# Editing a minibinder against the Trp operon repressor

The target, a Trp operon repressor from unclassified Gammaproteobacteria, had this sequence: MSVANAKEVKEFTELCINAKNPRLITLLFNLFFTHEELENLSLRVSIVSELIKKEKTQREIAKHLNVSIAKISRGSNELKRTDKKLLAYLESHLHCK

The starting design, a 63-residue minibinder, had this sequence: MSEKEESRAIMYALPVILFYQMQGRKSGKPVTIEDMEEGLREVVKDPEMLEMAISFLRLIMNI

Backbone model:
């Protein structure tokens, strides 16, 4: 039921945000998620980061991350549809350590 | 919106994605992006933060 899920997701997200410790966050993620789930998410974030940097062609990014050109192209298309405010934030955040 | 608030908005999206993916895996029921957005609305109450978190969630989940 949505109320129970709402409480659980709220508790989990607050746990992650309040951890403020990369090792604790890593332990939490490994506790709840499979390695494949974490790798897939991390890869999607890496694709976004590389596309925003605009330092490599799509083929170069695919080679660098060892993923298909189709996945890079899909990421590029999603970025074209993304809110410009979010894109500006990601550019400043992903380039600042 | 400050950079700290923007970071917090994005920080909500990733745990929410992962939480619902885990729930779907354990339950065997499909989980949609709309389910994740509903979960975000329960966690993020500030409208500007919520809009940014939803936008980030949509970006990540459609790749």
């Amino acid at each position: 039921m949505s109320v129970a899920n709402a409480k659980e997701v709220k508790e989990f997200t607050e746990l992650c945000i309040n951890a403020k410790n990369p090792r604790l966050i890593t332990l939490l993620f490994n506790l709840f998620f499979t390695h494949e789930e974490l790798e897939n998410l991390s890869l999607r974030v890496s694709i976004v980061s590389e596309l925003i940097k605009k330092e490599k062609t799509q083929r170069e990014i695919a080679k660098h991350l060892n993923v298909s050109i189709a996945k890079i192209s899909r990421g590029s298309n999603e970025l074209k549809r993304t809110d410009k405010k979010l894109l500006a934030y990601l550019e400043s955040h992903l380039h600042c350590k | 919106m400050s950079e700290k608030e923007e970071s917090r908005a994005i920080m909500y999206a990733l745990p929410v994605i992962l939480f619902y993916q885990m729930q779907g895996r354990k339950s065997g029921k499909p989980v949609t992006i709309e389910d994740m957005e509903e979960g975000l609305r329960e966690v993020v109450k500030d409208p500007e933060m919520l809009e940014m978190a939803i936008s980030f969630l949509r970006l990540i989940m459609n790749i």

The site was largely helical. It included the target's N-terminal stretch from A6 to I17, a middle section from F29 to V48, and a C-terminal section from R74 to L90. Of the binder's three helices, helix 1 lay mainly against the first two regions, helix 2 met the N-terminal stretch, and helix 3 reached from target R44 to L90.

All structures were computed, and every effect on binding was inferred from scoring those models, without measurement. In each round, edits were made to the best design so far, called the template, and the result was compared with it. Edited positions always belong to the binder.

## Helix 3 and the middle of helix 1

Round 1 made I60→V in helix 3, which was predicted to be neutral. Valine kept the backbone hydrogen bond to target R44 and still packed against that residue, but no longer reached target V45. Removing one carbon here apparently cost little, and the starting design remained the template.

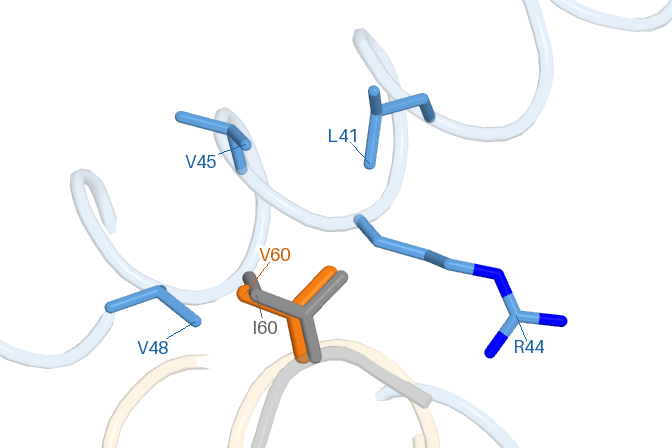
I60→V is shown with target L41, R44, V45 and V48, with the old side chain in gray, the new one in orange and the target's residues in blue. These views use one predicted model apiece and draw its polar contacts as dashes; the text follows the consensus of the predictions, so the two can differ.

In round 2, M52→F, also in helix 3, scored far above the template. Methionine had rested only on target K85, whereas phenylalanine lay against K85, L86 and Y89. A broad, rigid ring probably covered this surface of aliphatic and aromatic carbon better than a flexible chain could. Helix 1 also gained and lost some contacts. F52 was carried forward.

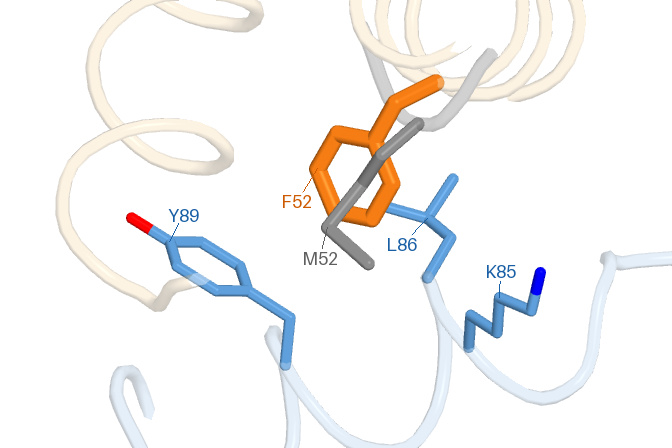
M52→F is shown beside target K85, L86 and Y89.

The edit in round 3, P15→L in helix 1, was predicted to be beneficial. In the template, proline touched only target F12; leucine added T13, C16, I17 and F29, and binder M22 settled against target F32 and F33. Leucine may have helped both by filling a mostly nonpolar hollow and by restoring the backbone NH that proline denies a helix. This design became the template.

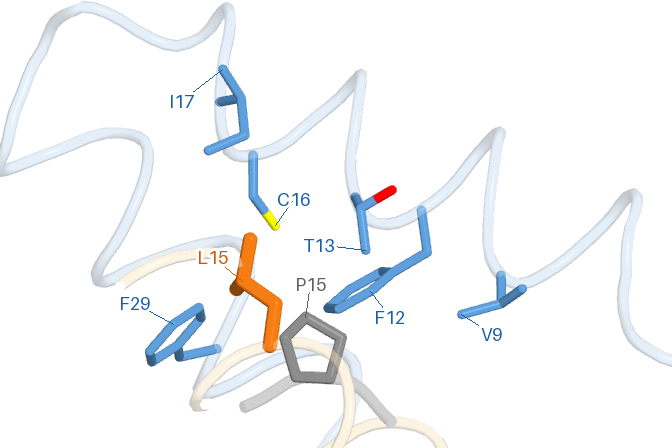
P15→L is shown among target F12, T13, C16, I17 and F29.

Round 4 introduced Q21→M farther along helix 1 and scored level with the template. Glutamine had only grazed target E37, while methionine packed against E37 and N40. Both partners are polar, which may explain why the extra nonpolar contact brought no clear gain. Q21 stayed.

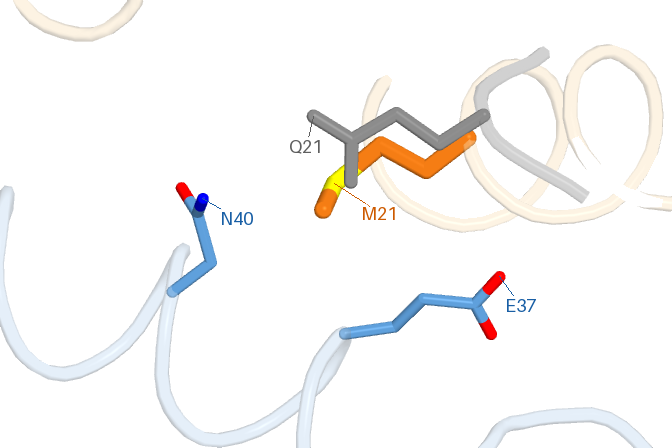
Q21→M is shown next to target E37 and N40.

With L15→K, round 5 fell far below the template. Of leucine's partners, lysine retained only target C16, and binder M11 also lost contact with target I17. A charged amine is costly to bury without a counter-charge, so lysine was probably unable to settle among the nonpolar side chains. L15 was retained.

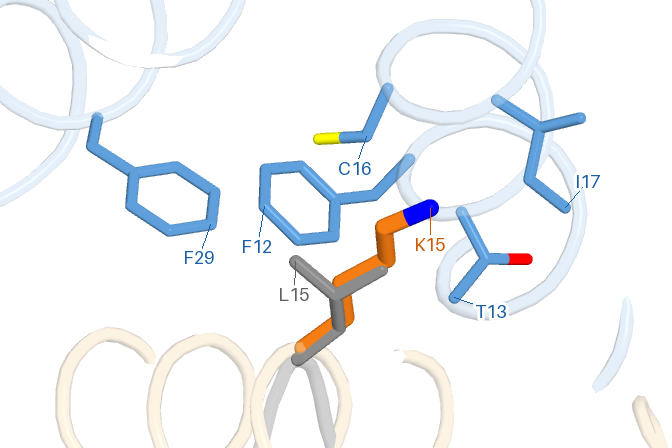
L15→K is shown with target F12, T13, C16, I17 and F29.

## Around the target's nonpolar patches

Round 6 paired V43→S in helix 2 with F56→Y in helix 3, and the combination was predicted to be neutral. Valine had packed against target V9, K10 and T13, but serine merely brushed A6, V9 and K10. Tyrosine kept phenylalanine's contact with target L86 and lost the one with L90. The contacts did not explain why this thinner packing went unpenalized, and neither edit was adopted.

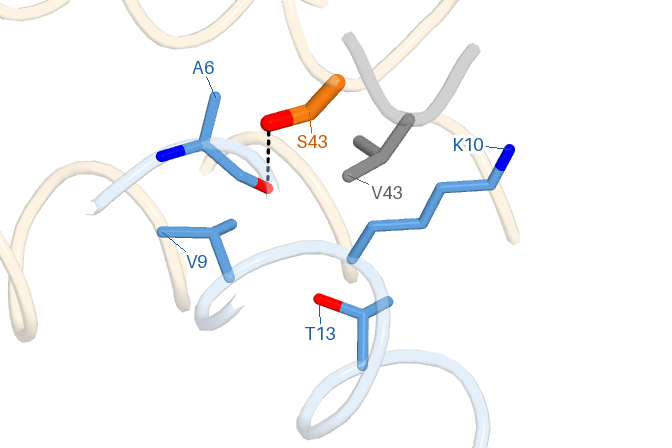
V43→S is shown near target A6, V9, K10 and T13.

In round 7, Y12→N and I17→Y, both in helix 1, together scored below the template. The ring of binder Y12 had covered target T13 and I17, which asparagine hardly reached. At binder position 17, tyrosine met target L41 just as isoleucine had, and elsewhere binder I60 lost target V45. Reduced nonpolar cover was a plausible cause, although the two edits could not be separated. Both were discarded.

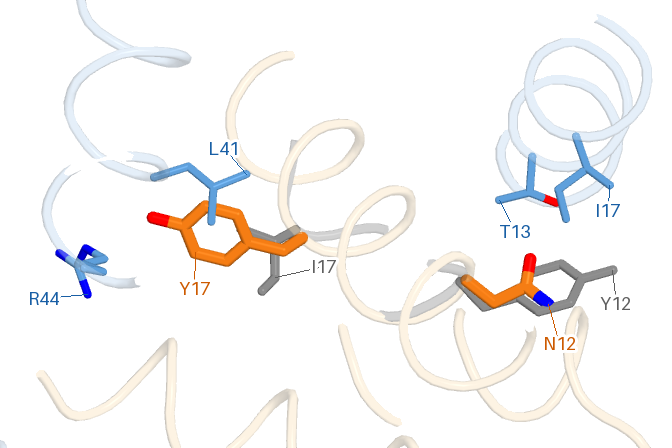
Y12→N and I17→Y are shown with target T13, I17, L41 and R44.

Round 8 combined F19→I in helix 1 with N62→D in helix 3, a pair predicted to be deleterious. Phenylalanine had spread over target N5, E8, V9 and F12; the smaller isoleucine touched V9 and F33. Aspartate stayed against target E78, as asparagine had, but now placed one negative charge beside another. Either the lost ring or the repulsion could have outweighed a new salt bridge from binder R8 to target E14. The template stood.

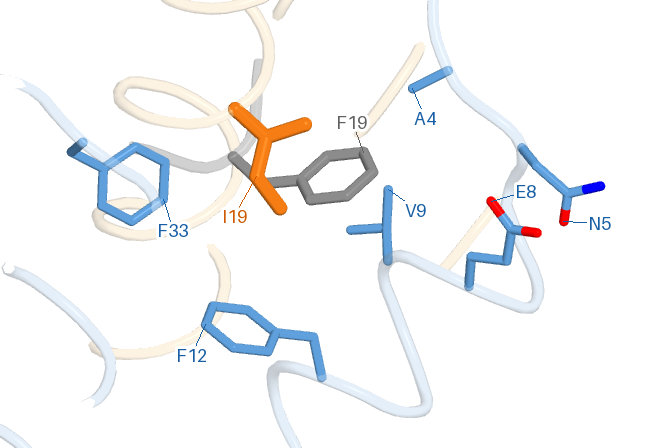
F19→I is shown with target N5, E8, V9, F12 and F33.

The edits of round 9, Q21→E and F52→I, scored far below the template. Glutamate traded a faint contact with target E37 for a salt bridge to target R44, but the backbones of binder I60 and M61 lost their hydrogen bonds to that arginine. Isoleucine at 52 held target L86 while giving up K85 and Y89. The loss was consistent with the value of the ring in round 2, though the change around R44 may have contributed. Neither edit was kept.

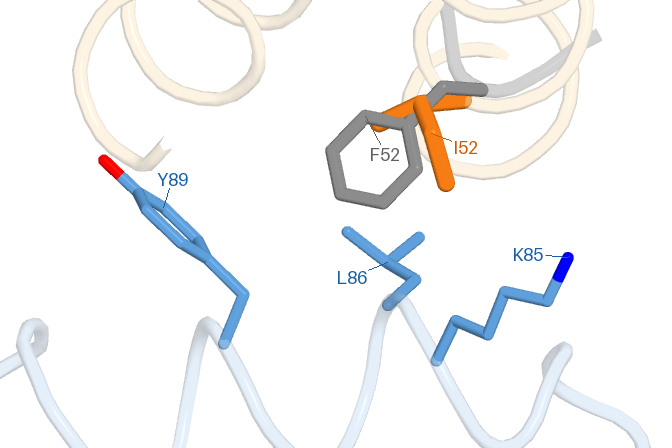
F52→I is shown beside target K85, L86 and Y89.

Round 10 made L18→Y in helix 1, and it was predicted to be deleterious. Tyrosine kept leucine's partners, target F29, F33, L38 and L41, and added E37. However, binder L15 lost target I17, and binder R25 lost its hydrogen bond to the backbone of target F32. The larger, hydroxyl-bearing ring seemed to disturb its neighbors in a pocket that leucine already fitted, so L18 remained.

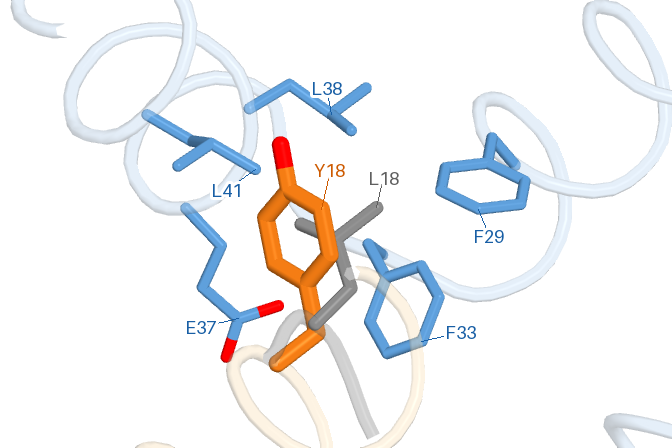
L18→Y is shown among target F29, F33, E37, L38 and L41.

## The length of helix 1 and the side of helix 2

Round 11 joined E3→F, near the start of helix 1, with L15→A, and the design scored about even with the template. Glutamate had hydrogen-bonded to target H93; phenylalanine instead packed against H93 and Y89. Alanine, like the earlier proline, touched only target F12. The new aromatic contact may have offset the lost packing, or an uncharged helix former may have been adequate at 15. The pair could not distinguish these explanations and was not carried forward.

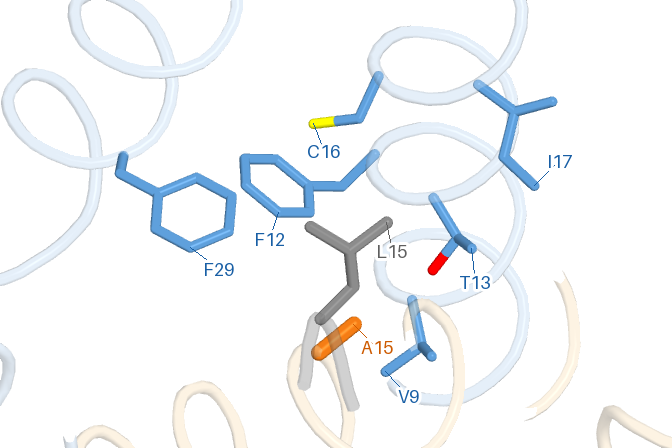
L15→A is shown with target F12, T13, C16, I17 and F29.

In round 12, the charge reversal E42→K in helix 2 was predicted to be neutral. Lysine leaned on target A6 just as glutamate had. Alanine offers no charge to pair with, which suggested that the sign mattered little here. The template kept E42.

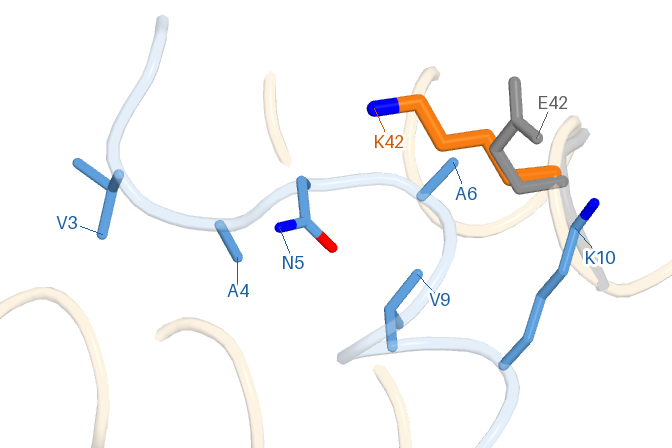
E42→K is shown near target A6, V9 and K10.

Round 13 made M11→D and R25→M in helix 1, which together scored far below the template. Methionine at 11 had packed against target I17, whereas aspartate found no stable partner. Arginine at 25 had formed a salt bridge with target E37, donated a hydrogen bond to the backbone of F32 and rested on T34. Methionine, with neither a charge nor a side-chain donor, kept only packing against E37. Both losses were credible causes, and both edits were dropped.

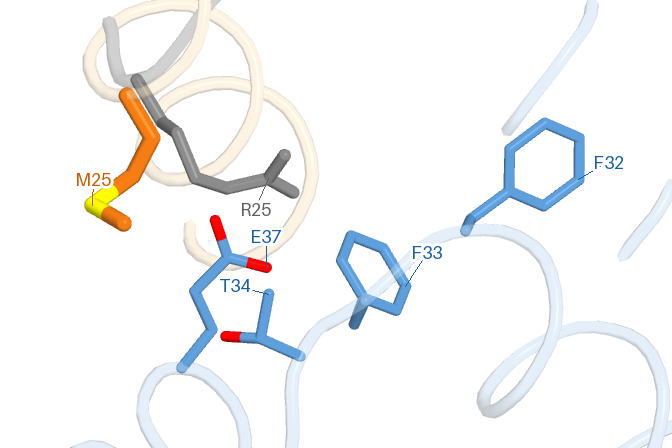
R25→M is shown with target F32, F33, T34 and E37.

E42→S, in round 14, made no appreciable difference to the score. Serine only skimmed target A6 and V9, where glutamate had packed against A6. With acidic, basic and small polar residues all scoring alike, position 42 appeared to be peripheral. The template was unchanged.

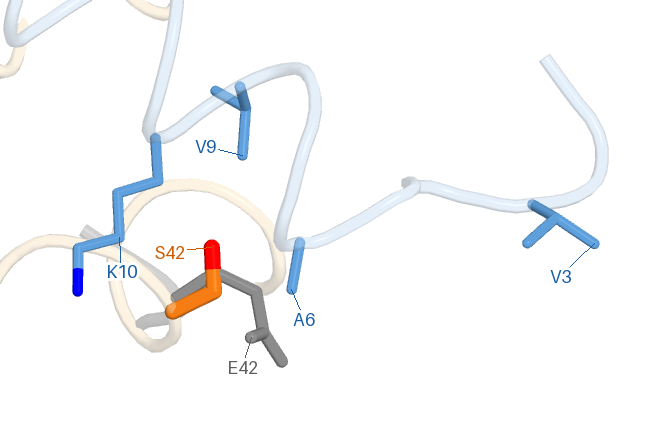
E42→S is shown near target V3, A6, V9 and K10.

## The C-terminal region and the far end of helix 1

Round 15 combined L59→G in helix 3 with I63→V at the C-terminus and was predicted to be strongly deleterious. Leucine had sat among target V48, E78 and L79. Isoleucine had packed against target I47, K71 and G75, with backbone hydrogen bonds to K71 and R74. The edited binder could not be placed reliably, so its contacts were unknown. Glycine removes a side chain and weakens helices, making it the likelier cause, but neither edit was isolated. Both were set aside.

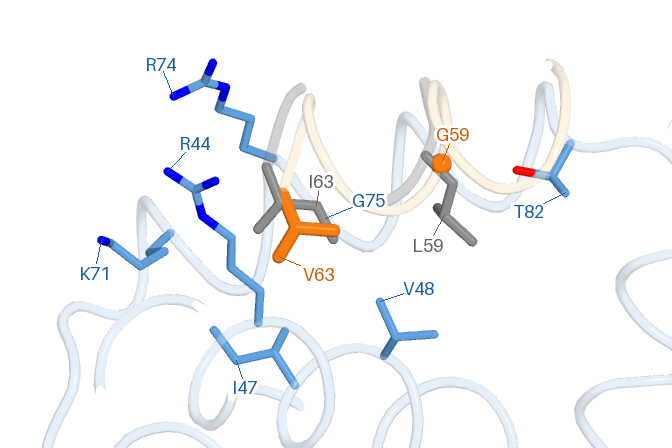
L59→G and I63→V are shown with target I47, V48, K71, R74 and G75.

In round 16, I63→Y alone scored below the template. Tyrosine touched more of the target, adding R44, V48, R74 and E78 to its packing partners, and it hydrogen-bonded to R44. Yet the backbone bonds to target K71 and R74 disappeared, as did the bond from binder M61 to target R44. The bulky ring probably shifted the terminus at the expense of those interactions. I63 stayed.

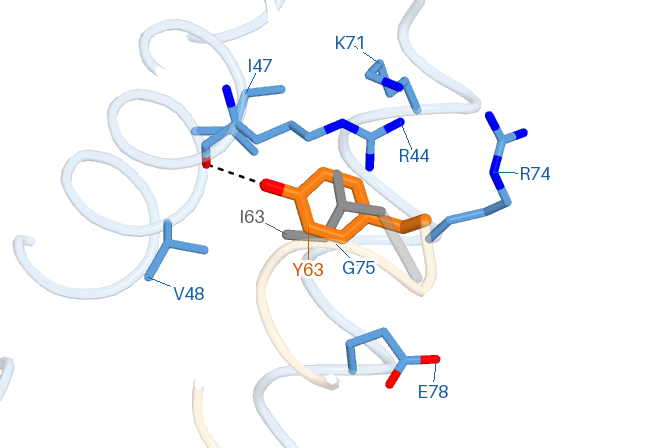
I63→Y is shown among target R44, I47, V48, K71, R74, G75 and E78.

Round 17 placed S55→E in helix 3, with a neutral predicted effect. Serine had made only glancing contact with target L86, and glutamate did little more with D83 and L86. The new acid was presumably too loosely engaged with D83 for repulsion to matter. It was not adopted.

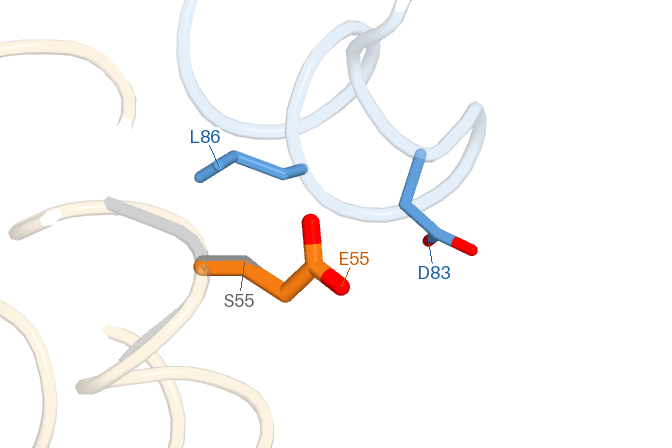
S55→E is shown beside target D83 and L86.

The edits of round 18, Q23→L in helix 1 and I60→L in helix 3, scored above the template. Glutamine had scarcely reached target N5 and E8, while leucine packed against N5. At 60, leucine preserved the packing on target R44 and V45 and the backbone bond to R44, although binder M61 lost its own bond to that residue. Closer packing at 23, or leucine's greater helix propensity, might have helped, but the contacts gave no clear answer. Both edits entered the template.

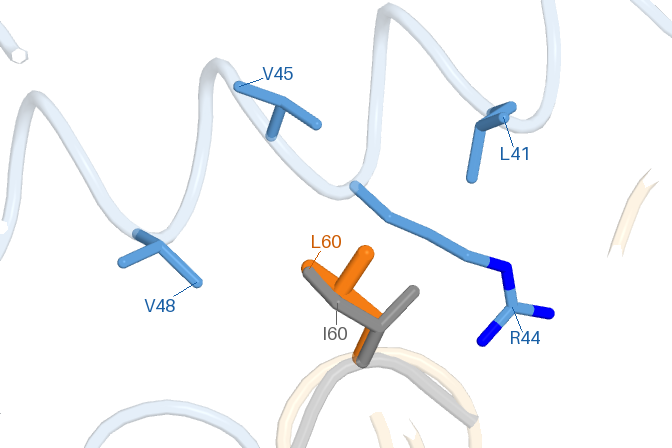
I60→L is shown with target L41, R44, V45 and V48.

Round 19 made Q21→V and R25→W in helix 1, a pair predicted to be highly deleterious. Valine packed against target E37, which glutamine had only brushed. Tryptophan also lay against E37, but lacked arginine's salt bridge, its hydrogen bond to target F32 and its contact with T34. Because a nonpolar residue at 21 had been tolerated in round 4, and round 13 had also lost these polar bonds, removing R25 was the more likely cause. The template was retained.

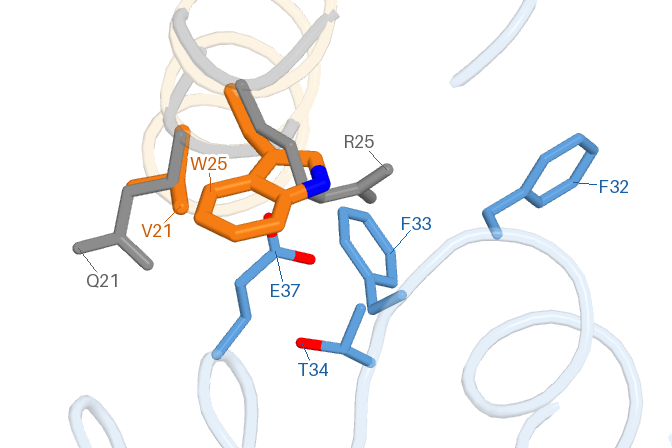
Q21→V and R25→W are shown with target F32, F33, T34 and E37.

## The resulting interface

The best design overall came from round 18 and carried P15→L, Q23→L, M52→F and I60→L. It scored far above the starting design, and its interface was predicted with confidence.

Its sequence was: MSEKEESRAIMYALLVILFYQMLGRKSGKPVTIEDMEEGLREVVKDPEMLEFAISFLRLLMNI

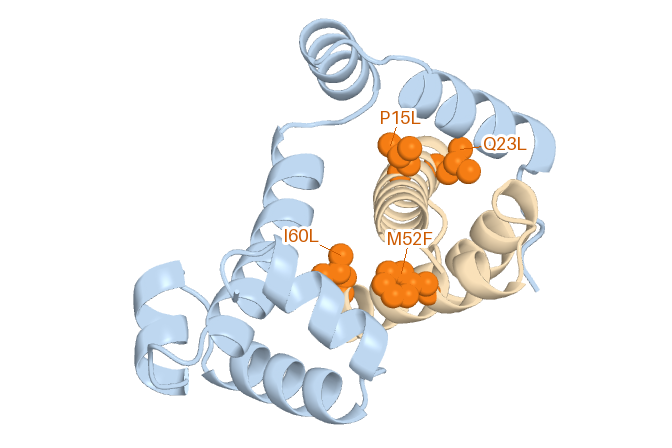
The whole final complex is shown with the target in pale blue, the binder in pale orange and the side chains that differ from the start as orange spheres.

The predictions favored nonpolar side chains matched in size to each patch. The clearest gain came from an aromatic ring at binder position 52, against target K85, L86 and Y89. On helix 1, they favored leucine at 15, among target F12, C16, I17 and F29, and leucine at 18, among target F29, F33, L38 and L41. At the C-terminus, isoleucine was preferred to tyrosine.

Paired edits gave less direct support for keeping binder R25 against target E37 and the F32 backbone, along with bulky nonpolar contacts from binder M11, Y12, F19 and L59. Leucines at 23 and 60 were favored as a pair, while positions 42 and 55 tolerated the polar and charged residues tried.

The models argued against a charge at 15, tyrosine at 18 or 63 and, more tentatively, glycine at 59 or an acid beside target E78. Added contacts were not favored when they came at the cost of existing hydrogen bonds and neighboring packing without a better fit in return.